Substitutions in an antibody Fv against a plant autophagy-related protein

The starting design is an antibody Fv with these chains: VH: QVQLQQSGPRLVRPSQTLSLTCAISGDSINSKNVDWSWIRQSPSRGLEWLGRTRYASKWINDYAVSVKSRITVNPDTSRNQFTLQLNSVTPEDTALYYCARGPFAPDSGGMGPFDYWGQGTLVTVSS VL: QSALTQPASVSGSPGQSITISCTGTSSDIDKDSDINWYQQHPDKAPKVLLYEYKYRYSGVSSRFSGSKSGNTASLTISGLQAEDQADYHCSSDSIEEGNVFGGGTKLTVL

Its target is an autophagy-related protein from Pentapetalae: MSTSSFKQEHDFEKRHAEAARIREKYPDRIPVIVEKAERSDIPNIDKKKYLVPADLTVGQFVYVIRKRIKLSAEKAIFIFVDNVLPPTGSLMSAIYDERKDEDGFLYVTYSGENTFG

Predicted starting complex, target first:
């Protein structure tokens, strides 16, 4: 079973405490971890941890990721939460409320392909 | 093009309130997801972030632990400015005070640098 | 009080390259932390040079570059010029403190 590298590098108590502090200090933002899908050829991202504005849409966040990996405009990128492709018009805060991990972070995987697995 | 212009008194007596104003041009204080901060600089403490205000459907403030009990940052949308109030000052509050835009950058996921700064106001706290 | 450590001073001659380090603790400042760099000339406000340890802010010369290894960020100034003589500050985001600044480094151009 694949495990997030962020989860491998930090124990649960530290991740949980950090996410709780973020939510307390930044109630208008959500803590998100972004990681590349294991077998995708898409470029690696240089930053894992994001404080995302609660009213940002999924599509707007995809643009943030695209910019950071310097992806050419003609190449596709998709994000997945719990192996599901969220609608681009959904708010990131809505996805967070439904899908956040037990540690309090939302884990997002990005890929060049629109199918997981 | 964004400019921050500071004003306020340069001498404040101990136990009184330090008040400074930062006027913004080239941007709006209620710009979505933009923080407006106060930072001070002294020889003994270096640069020290004090607090911020931001607009996200309502005004949200956050303050450094060291001054949390004494500080207020107030936005004023009608004048496109924000103020610092620091109560019960002591000589240790003598510093060069800056206002700044930040931290926030969308391309860094909500955290970023202080990209525009006011000119600075040297405030002396002395009897 | 800072969790960020910088050398107090560095010096170099015109045309040389110099590097200024900024080292954090593993508690609040780790390999996943964002480091920003500012230049401050005497009697002036700081000006952002780099954000996210390596991205140049708009209008910043390519002579300024940044790197990071573990919890240490480095600012490199190549082709040193007289106007580079200034104080240099690093900063990092801190959830509890908002932002933390290093103690600053005075660069002298000889």
């Amino acid at each position: 079973m694949s495990t997030s590298s962020f989860k491998q590098e930090h124990d649960f108590e530290k991740r949980h405490a950090e996410a709780a502090r973020i939510r307390e200090k930044y109630p208008d933002r959500i803590p998100v971890i972004v990681e590349k899908a294991e077998r995708s050829d898409i470029p690696n991202i240089d930053k894992k941890k994001y404080l995302v504005p609660a009213d940002l849409t999924v599509g707007q966040f995809v643009y943030v990721i695209r910019k950071r990996i310097k992806l050419s405009a003609e190449k596709a990128i998709f994000i997945f939460v719990d192996n599901v492709l969220p609608p681009t018009g959904s708010l990131m805060s809505a996805i967070y409320d439904e899908r956040k991990d037990e540690d309090g972070f939302l884990y997002v995987t990005y890929s060049g392909e629109n199918t997981f697995g | 093009q964004v400019q921050l212009q500071q004003s306020g008194p340069r001498l404040v007596r101990p136990s009184q309130t330090l008040s400074l104003t930062c006027a913004i041009s080239g941007d709006s204080i209620n710009s979505k997801n933009v923080d407006w901060s106060w930072i001070r600089q002294s020889p003994s403490r270096g640069l020290e972030w004090l607090g911020r205000t931001r607009y996200a459907s309502k005004w949200i403030n956050d303050y450094a632990v060291s001054v949390k009990s004494r500080i207020t940052v107030n936005p004023d949308t009608s004048r496109n400015q924000f103020t610092l109030q620091l109560n019960s000052v002591t000589p240790e509050d003598t510093a060069l005070y800056y206002c700044a835009r930040g931290p926030f950058a969308p391309d860094s996921g909500g955290m970023g640098p202080f990209d525009y700064w006011g000119q600075g106001t040297l405030v002396t706290v002395s009897s | 009080q800072s969790a960020l450590t910088q050398p107090a001073s560095v010096s170099g001659s015109p045309g040389q390259s110099i590097t200024i380090s900024c080292t954090g603790t593993s508690s609040d400042i780790d390999k996943d932390s964002d480091i920003n760099w500012y230049q401050q000339h005497p009697d002036k406000a700081p000006k952002v040079l780099l954000y996210e340890y390596k991205y140049r802010y708009s209008g910043v010369s390519s002579r300024f570059s940044g790197s990071k290894s573990g919890n240490t960020a480095s600012l490199t100034i190549s082709g040193l010029q007289a106007e580079d003589q200034a104080d240099y500050h690093c900063s990092s985001d801190s959830i509890e403190e908002g932002n933390v600044f290093g103690g600053g480094t005075k660069l002298t151009v000889l």

Heavy- and light-chain residues carry the prefixes H: and L:, while target residues carry none. Numbering is sequential along each chain and follows no antibody scheme. All structures and outcomes here are computed predictions, untested by experiment.

The third heavy-chain loop lies against a target strand, where H:Gly109 and Leu51 hydrogen-bond backbone to backbone. Other heavy-chain residues meet Tyr26, Asp28, Arg29 and Asp55. The light chain rests on the helix bearing Arg21, Ile22 and Lys25, and its salt bridges include those to Asp46, Lys47 and Arg68. This design is the first running best.

1. The first mutant has serine in place of H:Gly110, which grazes Arg29 and Leu51, and arginine in place of L:Glu52, which salt-bridges Arg68. It is predicted to stick to the target worse than the running best. The serine makes little contact, the arginine lies against Arg68, and L:Lys54 loses its bridge to Asp46. Turning attraction into repulsion at Arg68 is the likeliest cause, though neither substitution is tested alone.

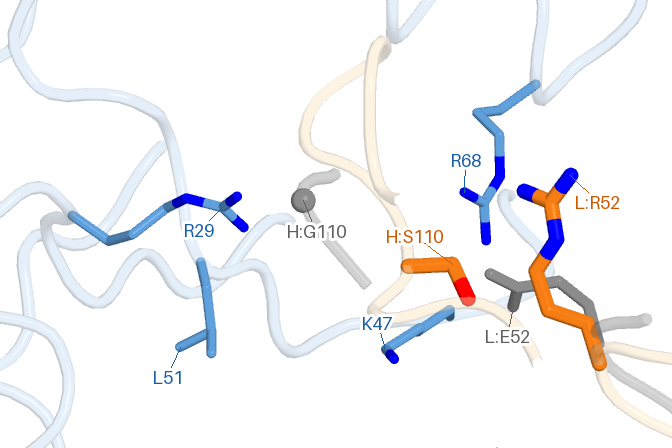
Serine in place of H:Gly110 and arginine in place of L:Glu52, with old side chains gray, new ones orange, and target Arg29, Lys47, Leu51 and Arg68 blue. These views use one predicted model apiece and draw its polar contacts as dashes; the text follows the consensus of the predictions, so the two can differ.

2. Consider proline in place of H:Asp107, which brushes Val64, Lys67 and Arg68, and asparagine in place of H:Gly110, beside Leu51. Predicted affinity is essentially neither raised nor lowered. The proline stays peripheral, and the asparagine hydrogen-bonds to the Leu51 backbone, perhaps only repaying the cost of shedding water.

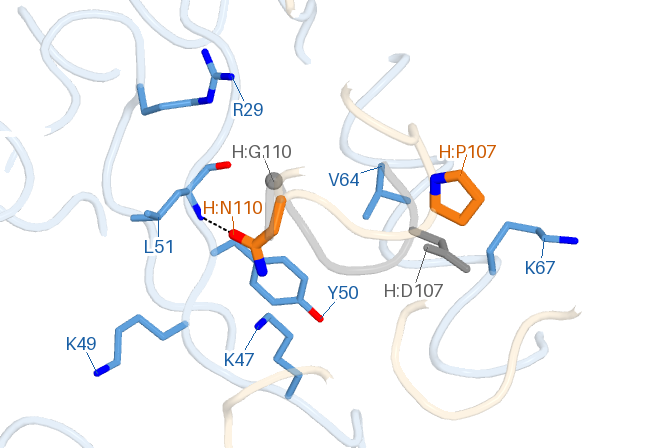
Proline in place of H:Asp107 and asparagine in place of H:Gly110, with Leu51, Val64 and Lys67.

3. Glutamate goes in place of H:Arg54, which bridges to Asp28 near Arg29, and lysine in place of L:Asp32, which sits near Glu9. In this mutant, the modelled hold on the target is far weaker. No reliable binding arrangement emerges, so repulsion between the glutamate and Asp28 is only a guess.

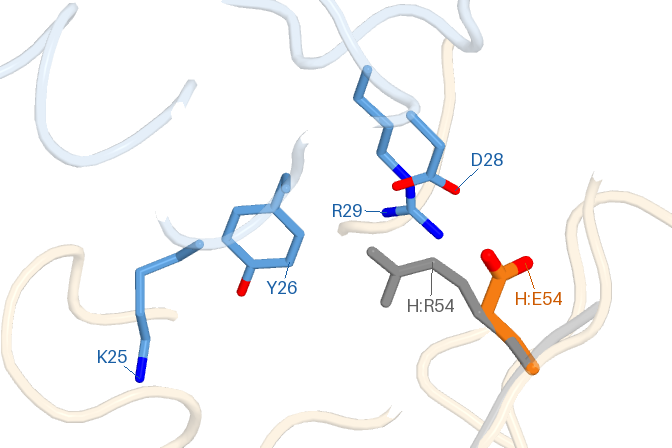
Glutamate in place of H:Arg54, laid onto the earlier design's pose, with Asp28 and Arg29.

4. This mutant bears leucine in place of H:Gly109, the backbone partner of Leu51, and leucine in place of L:Ile95, which rests against Arg21, Ile22 and Lys25. It is predicted to stick better and becomes the running best. H:Leu109 keeps the backbone bond and nestles among Tyr50, Pro53, Leu56, Phe61 and Val64. L:Leu95 meets Glu18 and Ile22, with backbone hydrogen bonds to Arg21 and Lys25. Covering the hydrophobic patch plausibly helps, although either leucine may contribute.

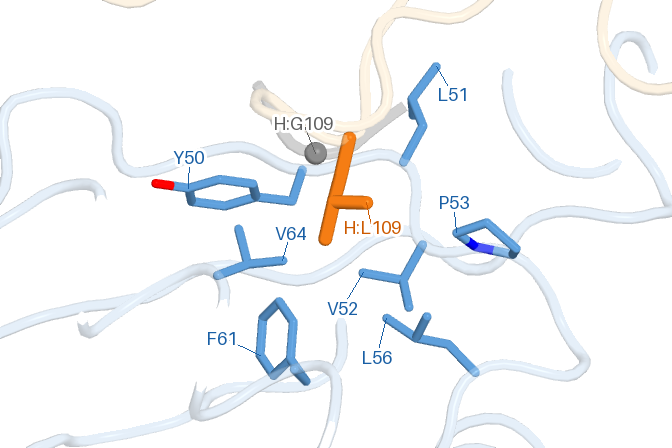
Leucine in place of H:Gly109, with Tyr50, Leu51, Pro53, Leu56, Phe61 and Val64.

5. Consider isoleucine back in place of L:Leu95, on Glu18 and Ile22, and aspartate in place of L:Glu96, which now only skims Arg21. Computed affinity stays about level. The isoleucine leans on Arg21 and the aspartate salt-bridges it, apparently trading one set of helix contacts for a comparable one.

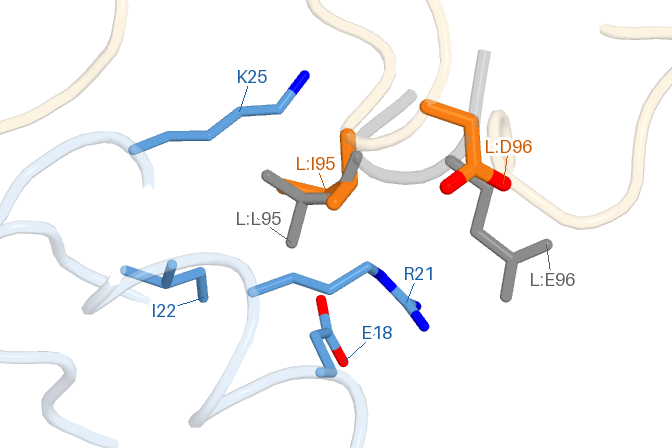
Isoleucine in place of L:Leu95 and aspartate in place of L:Glu96, with Glu18, Arg21, Ile22 and Lys25.

6. Methionine goes in place of H:Asp35, which grazes Tyr26, and serine in place of L:Leu95, against the helix. The predicted hold is about unchanged. Methionine finds no lasting partner and serine scarcely reaches the helix, but new contacts from H:Phe104 and H:Pro106 may compensate.

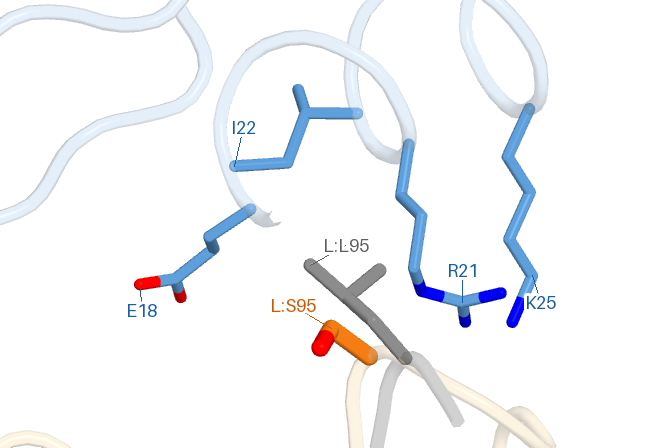
Serine in place of L:Leu95, with Glu18, Arg21, Ile22 and Lys25.

7. This mutant has glutamate in place of H:Asp35, near Tyr26, and leucine in place of H:Arg54, which touches Tyr26 and bridges to Asp28. It is expected to stick about as well as the running best. Neither new residue keeps a target contact. The Asp28 bridge thus seems dispensable, perhaps because removing the arginine also relieves repulsion from Arg29.

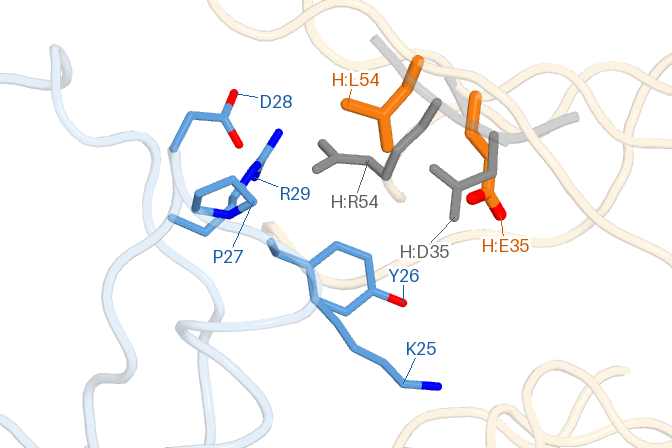
Glutamate in place of H:Asp35 and leucine in place of H:Arg54, with Tyr26, Asp28 and Arg29.

8. Consider isoleucine in place of H:Arg52, which hydrogen-bonds to Tyr26, and asparagine in place of L:Asp93, which brushes the same tyrosine. Predicted affinity hardly moves. Both positions lose touch with the target, suggesting that these contacts contribute little here.

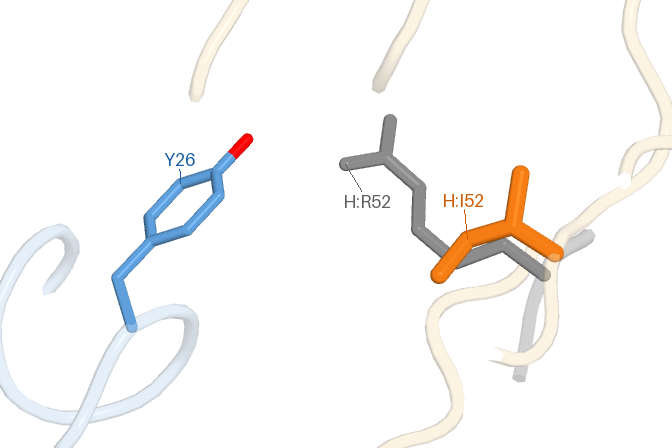
Isoleucine in place of H:Arg52, with Tyr26.

9. Tyrosine goes in place of H:Lys32, which salt-bridges Asp55, and aspartate in place of H:Ser108, which skims Lys47, Tyr50 and Arg68. The modelled hold is far weaker. Yet the tyrosine lies on Pro53 and hydrogen-bonds to Asp55, and the aspartate bridges to Arg68. Losing the lysine's charge pair or partly burying an acid may be costly, but the contacts do not explain so large a drop.

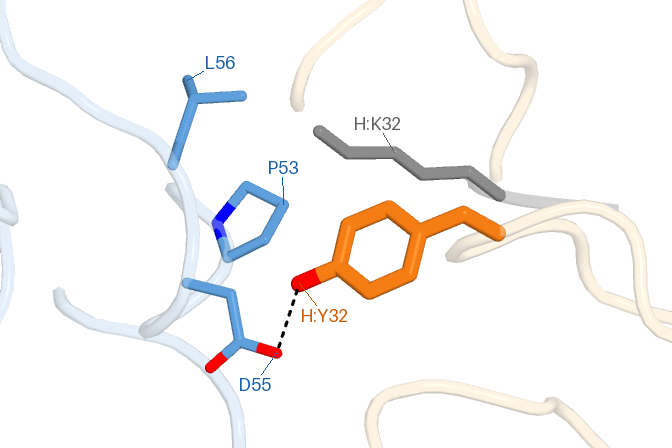
Tyrosine in place of H:Lys32, with Pro53, Asp55 and Leu56, the old binder laid onto the new pose.

10. This mutant bears tryptophan in place of L:Asp34, which bridges to Lys47, and phenylalanine in place of L:Leu95, on Glu18 and Ile22. It is predicted to stick about as well as the running best. Tryptophan covers Lys47, Lys49 and Leu51, while phenylalanine covers Ala17, Glu18 and Arg21. Aromatic packing may offset the lost bridge.

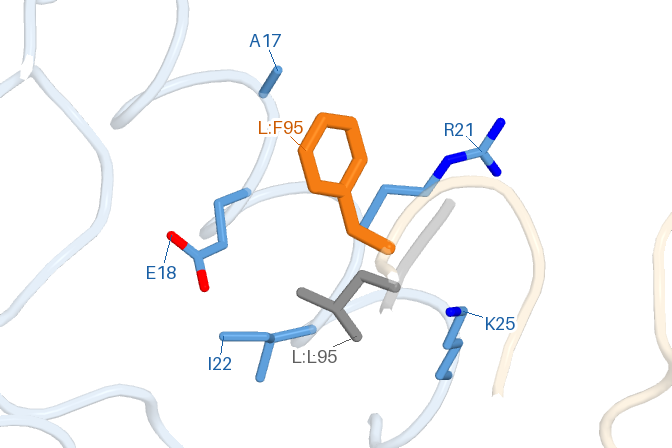
Phenylalanine in place of L:Leu95, with Ala17, Glu18 and Arg21.

11. Consider isoleucine in place of H:Lys32, the partner of Asp55, and phenylalanine in place of H:Gly110, which grazes Leu51. Computed affinity is lowered. Isoleucine makes no lasting contact, and phenylalanine lies against Lys47. Both mutants lacking this lysine fare worse, which hints that its bridge matters, though bulk at H:Gly110 could also hurt.

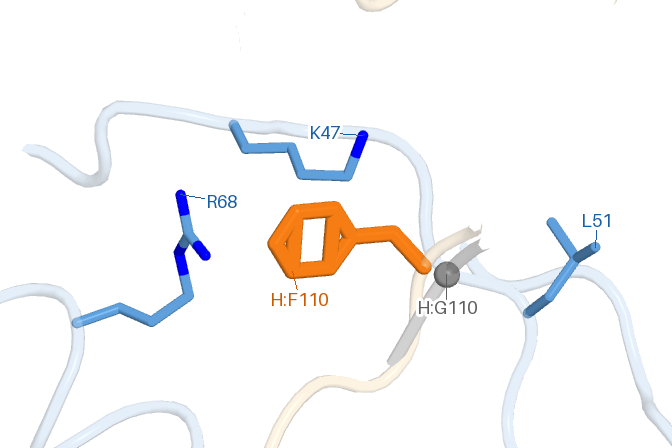
Phenylalanine in place of H:Gly110, with Lys47, Leu51 and Arg68.

12. Arginine goes in place of L:Tyr53, which brushes Asp46, and lysine in place of L:Leu95, on the helix. The predicted hold is much the same. Arginine likewise only brushes Asp46, while lysine keeps contact with Glu18 and Arg21 but approaches the positive Lys49. The L:Leu95 position appears tolerant of very different side chains.

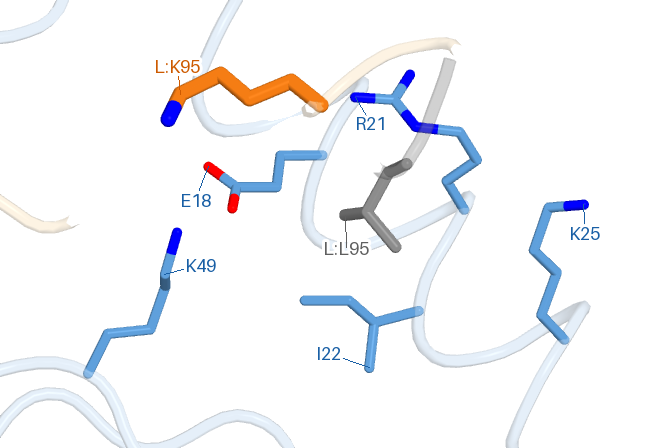
Lysine in place of L:Leu95, with Glu18, Arg21 and Lys49.

13. This mutant has aspartate in place of H:Phe104, which rests on Arg29 and Leu51, and tyrosine in place of L:Asp32, which hydrogen-bonds to His10 near Glu9. It is expected to stick about as well as the running best. Aspartate bridges to Arg29, and tyrosine meets Phe6 and His10 while hydrogen-bonding to Glu9. These gains may balance the lost phenylalanine packing.

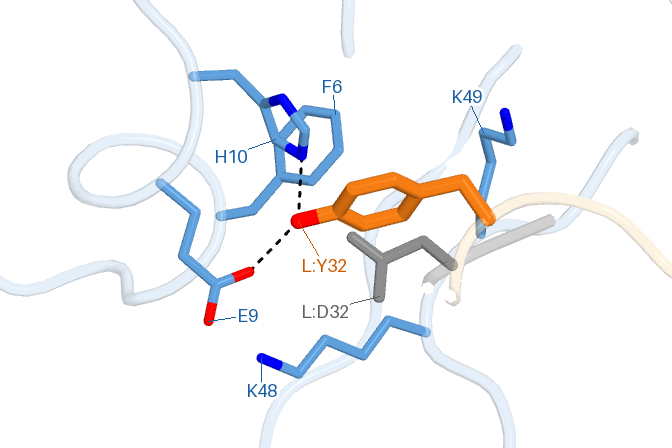
Tyrosine in place of L:Asp32, with Phe6, Glu9 and His10.

14. Consider aspartate in place of H:Asn33, which hydrogen-bonds to Arg29, and proline in place of H:Ala105, which has no lasting target contact. Predicted affinity is raised, and this mutant becomes the running best. Both new residues engage Arg29, aspartate through a salt bridge and proline through a backbone hydrogen bond. H:Phe104 adds another backbone bond to Arg29, while H:Leu109 loses its bond to Leu51. Charge pairing and a stiffer loop may both help.

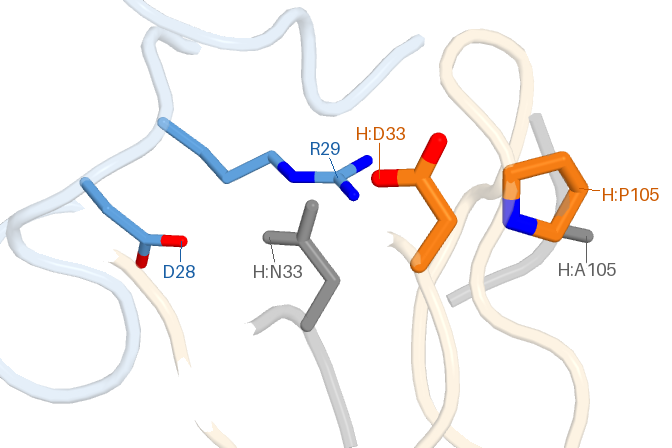
Aspartate in place of H:Asn33 and proline in place of H:Ala105, with Asp28 and Arg29.

15. Proline goes in place of H:Asp107, which now bridges to Arg68 and contacts Lys47 and Tyr50, and aspartate in place of L:Glu96, now bridged to Arg21. The modelled hold is far weaker. Both bridges vanish and the binder sits differently. Each substitution appeared earlier in a roughly neutral mutant, when the old residue made little contact, so the cost probably depends on the surrounding design.

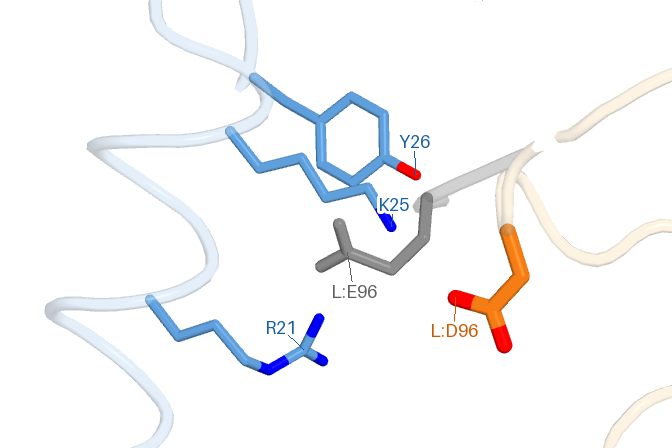
Aspartate in place of L:Glu96, with Arg21, Lys25 and Tyr26, the old binder laid onto the new pose.

16. This mutant bears asparagine in place of L:Asp32, hydrogen-bonded to His10 near Glu9, and phenylalanine in place of L:Tyr55, hydrogen-bonded to Asp46. It is predicted to stick worse than the running best. Asparagine leaves the target, phenylalanine lies against Arg68, and H:Asp107 loses its Lys47 and Tyr50 contacts. The lost hydrogen bonds may outweigh any relief of repulsion at Glu9.

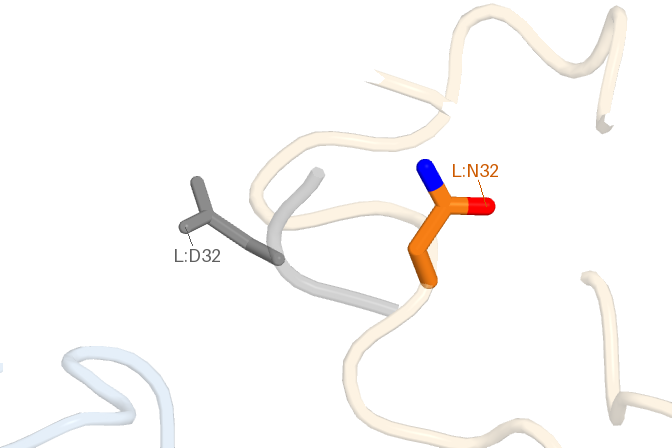
Asparagine in place of L:Asp32, the old binder laid onto the new pose, with no target residue near enough to draw.

The overall best is mutant 14, predicted to bind far better than the start, with moderate confidence in its modelled interface. It carries H:Leu109 and L:Leu95 from mutant 4, plus H:Asp33 and H:Pro105.

Its sequence is: VH: QVQLQQSGPRLVRPSQTLSLTCAISGDSINSKDVDWSWIRQSPSRGLEWLGRTRYASKWINDYAVSVKSRITVNPDTSRNQFTLQLNSVTPEDTALYYCARGPFPPDSLGMGPFDYWGQGTLVTVSS VL: QSALTQPASVSGSPGQSITISCTGTSSDIDKDSDINWYQQHPDKAPKVLLYEYKYRYSGVSSRFSGSKSGNTASLTISGLQAEDQADYHCSSDSLEEGNVFGGGTKLTVL

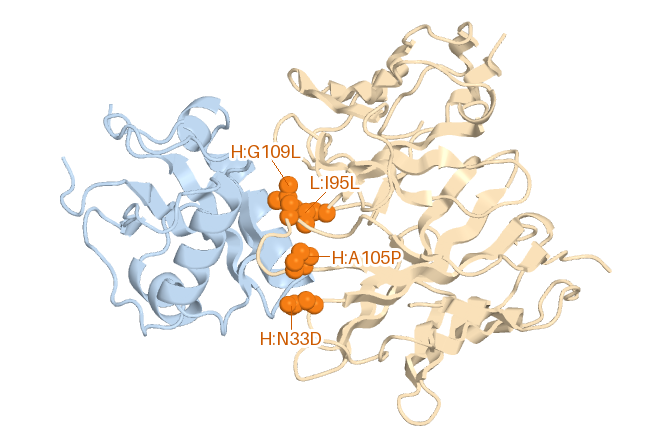
The final complex, with the target pale blue, the binder pale orange, and side chains that differ from the start as orange spheres.

The predictions favor a binder that surrounds Arg29 with an acid, H:Asp33, and the backbone of H:Phe104 and H:Pro105, while laying that loop along the Leu51 strand. They also favor the design containing H:Leu109, although this leucine ends up against Lys49, with H:Ser108 supplying the backbone bond to Leu51. Substitutions come in pairs throughout, so individual credit remains uncertain.

Around this center, the predictions favor acids facing basic target residues: H:Asp107 and L:Glu52 at Arg68, and L:Glu96 at Arg21. They also favor keeping hydrogen-bond partners for Asp46 and His10. H:Lys32 seems worth retaining, though its Asp55 bridge is not among the final contacts, whereas the L:Leu95 position accepts varied chemistry. They argue against positive charge facing Arg68, against reversing the charges of H:Arg54 and L:Asp32 together, and against combining proline at an engaged H:Asp107 with a shorter acid at L:Glu96.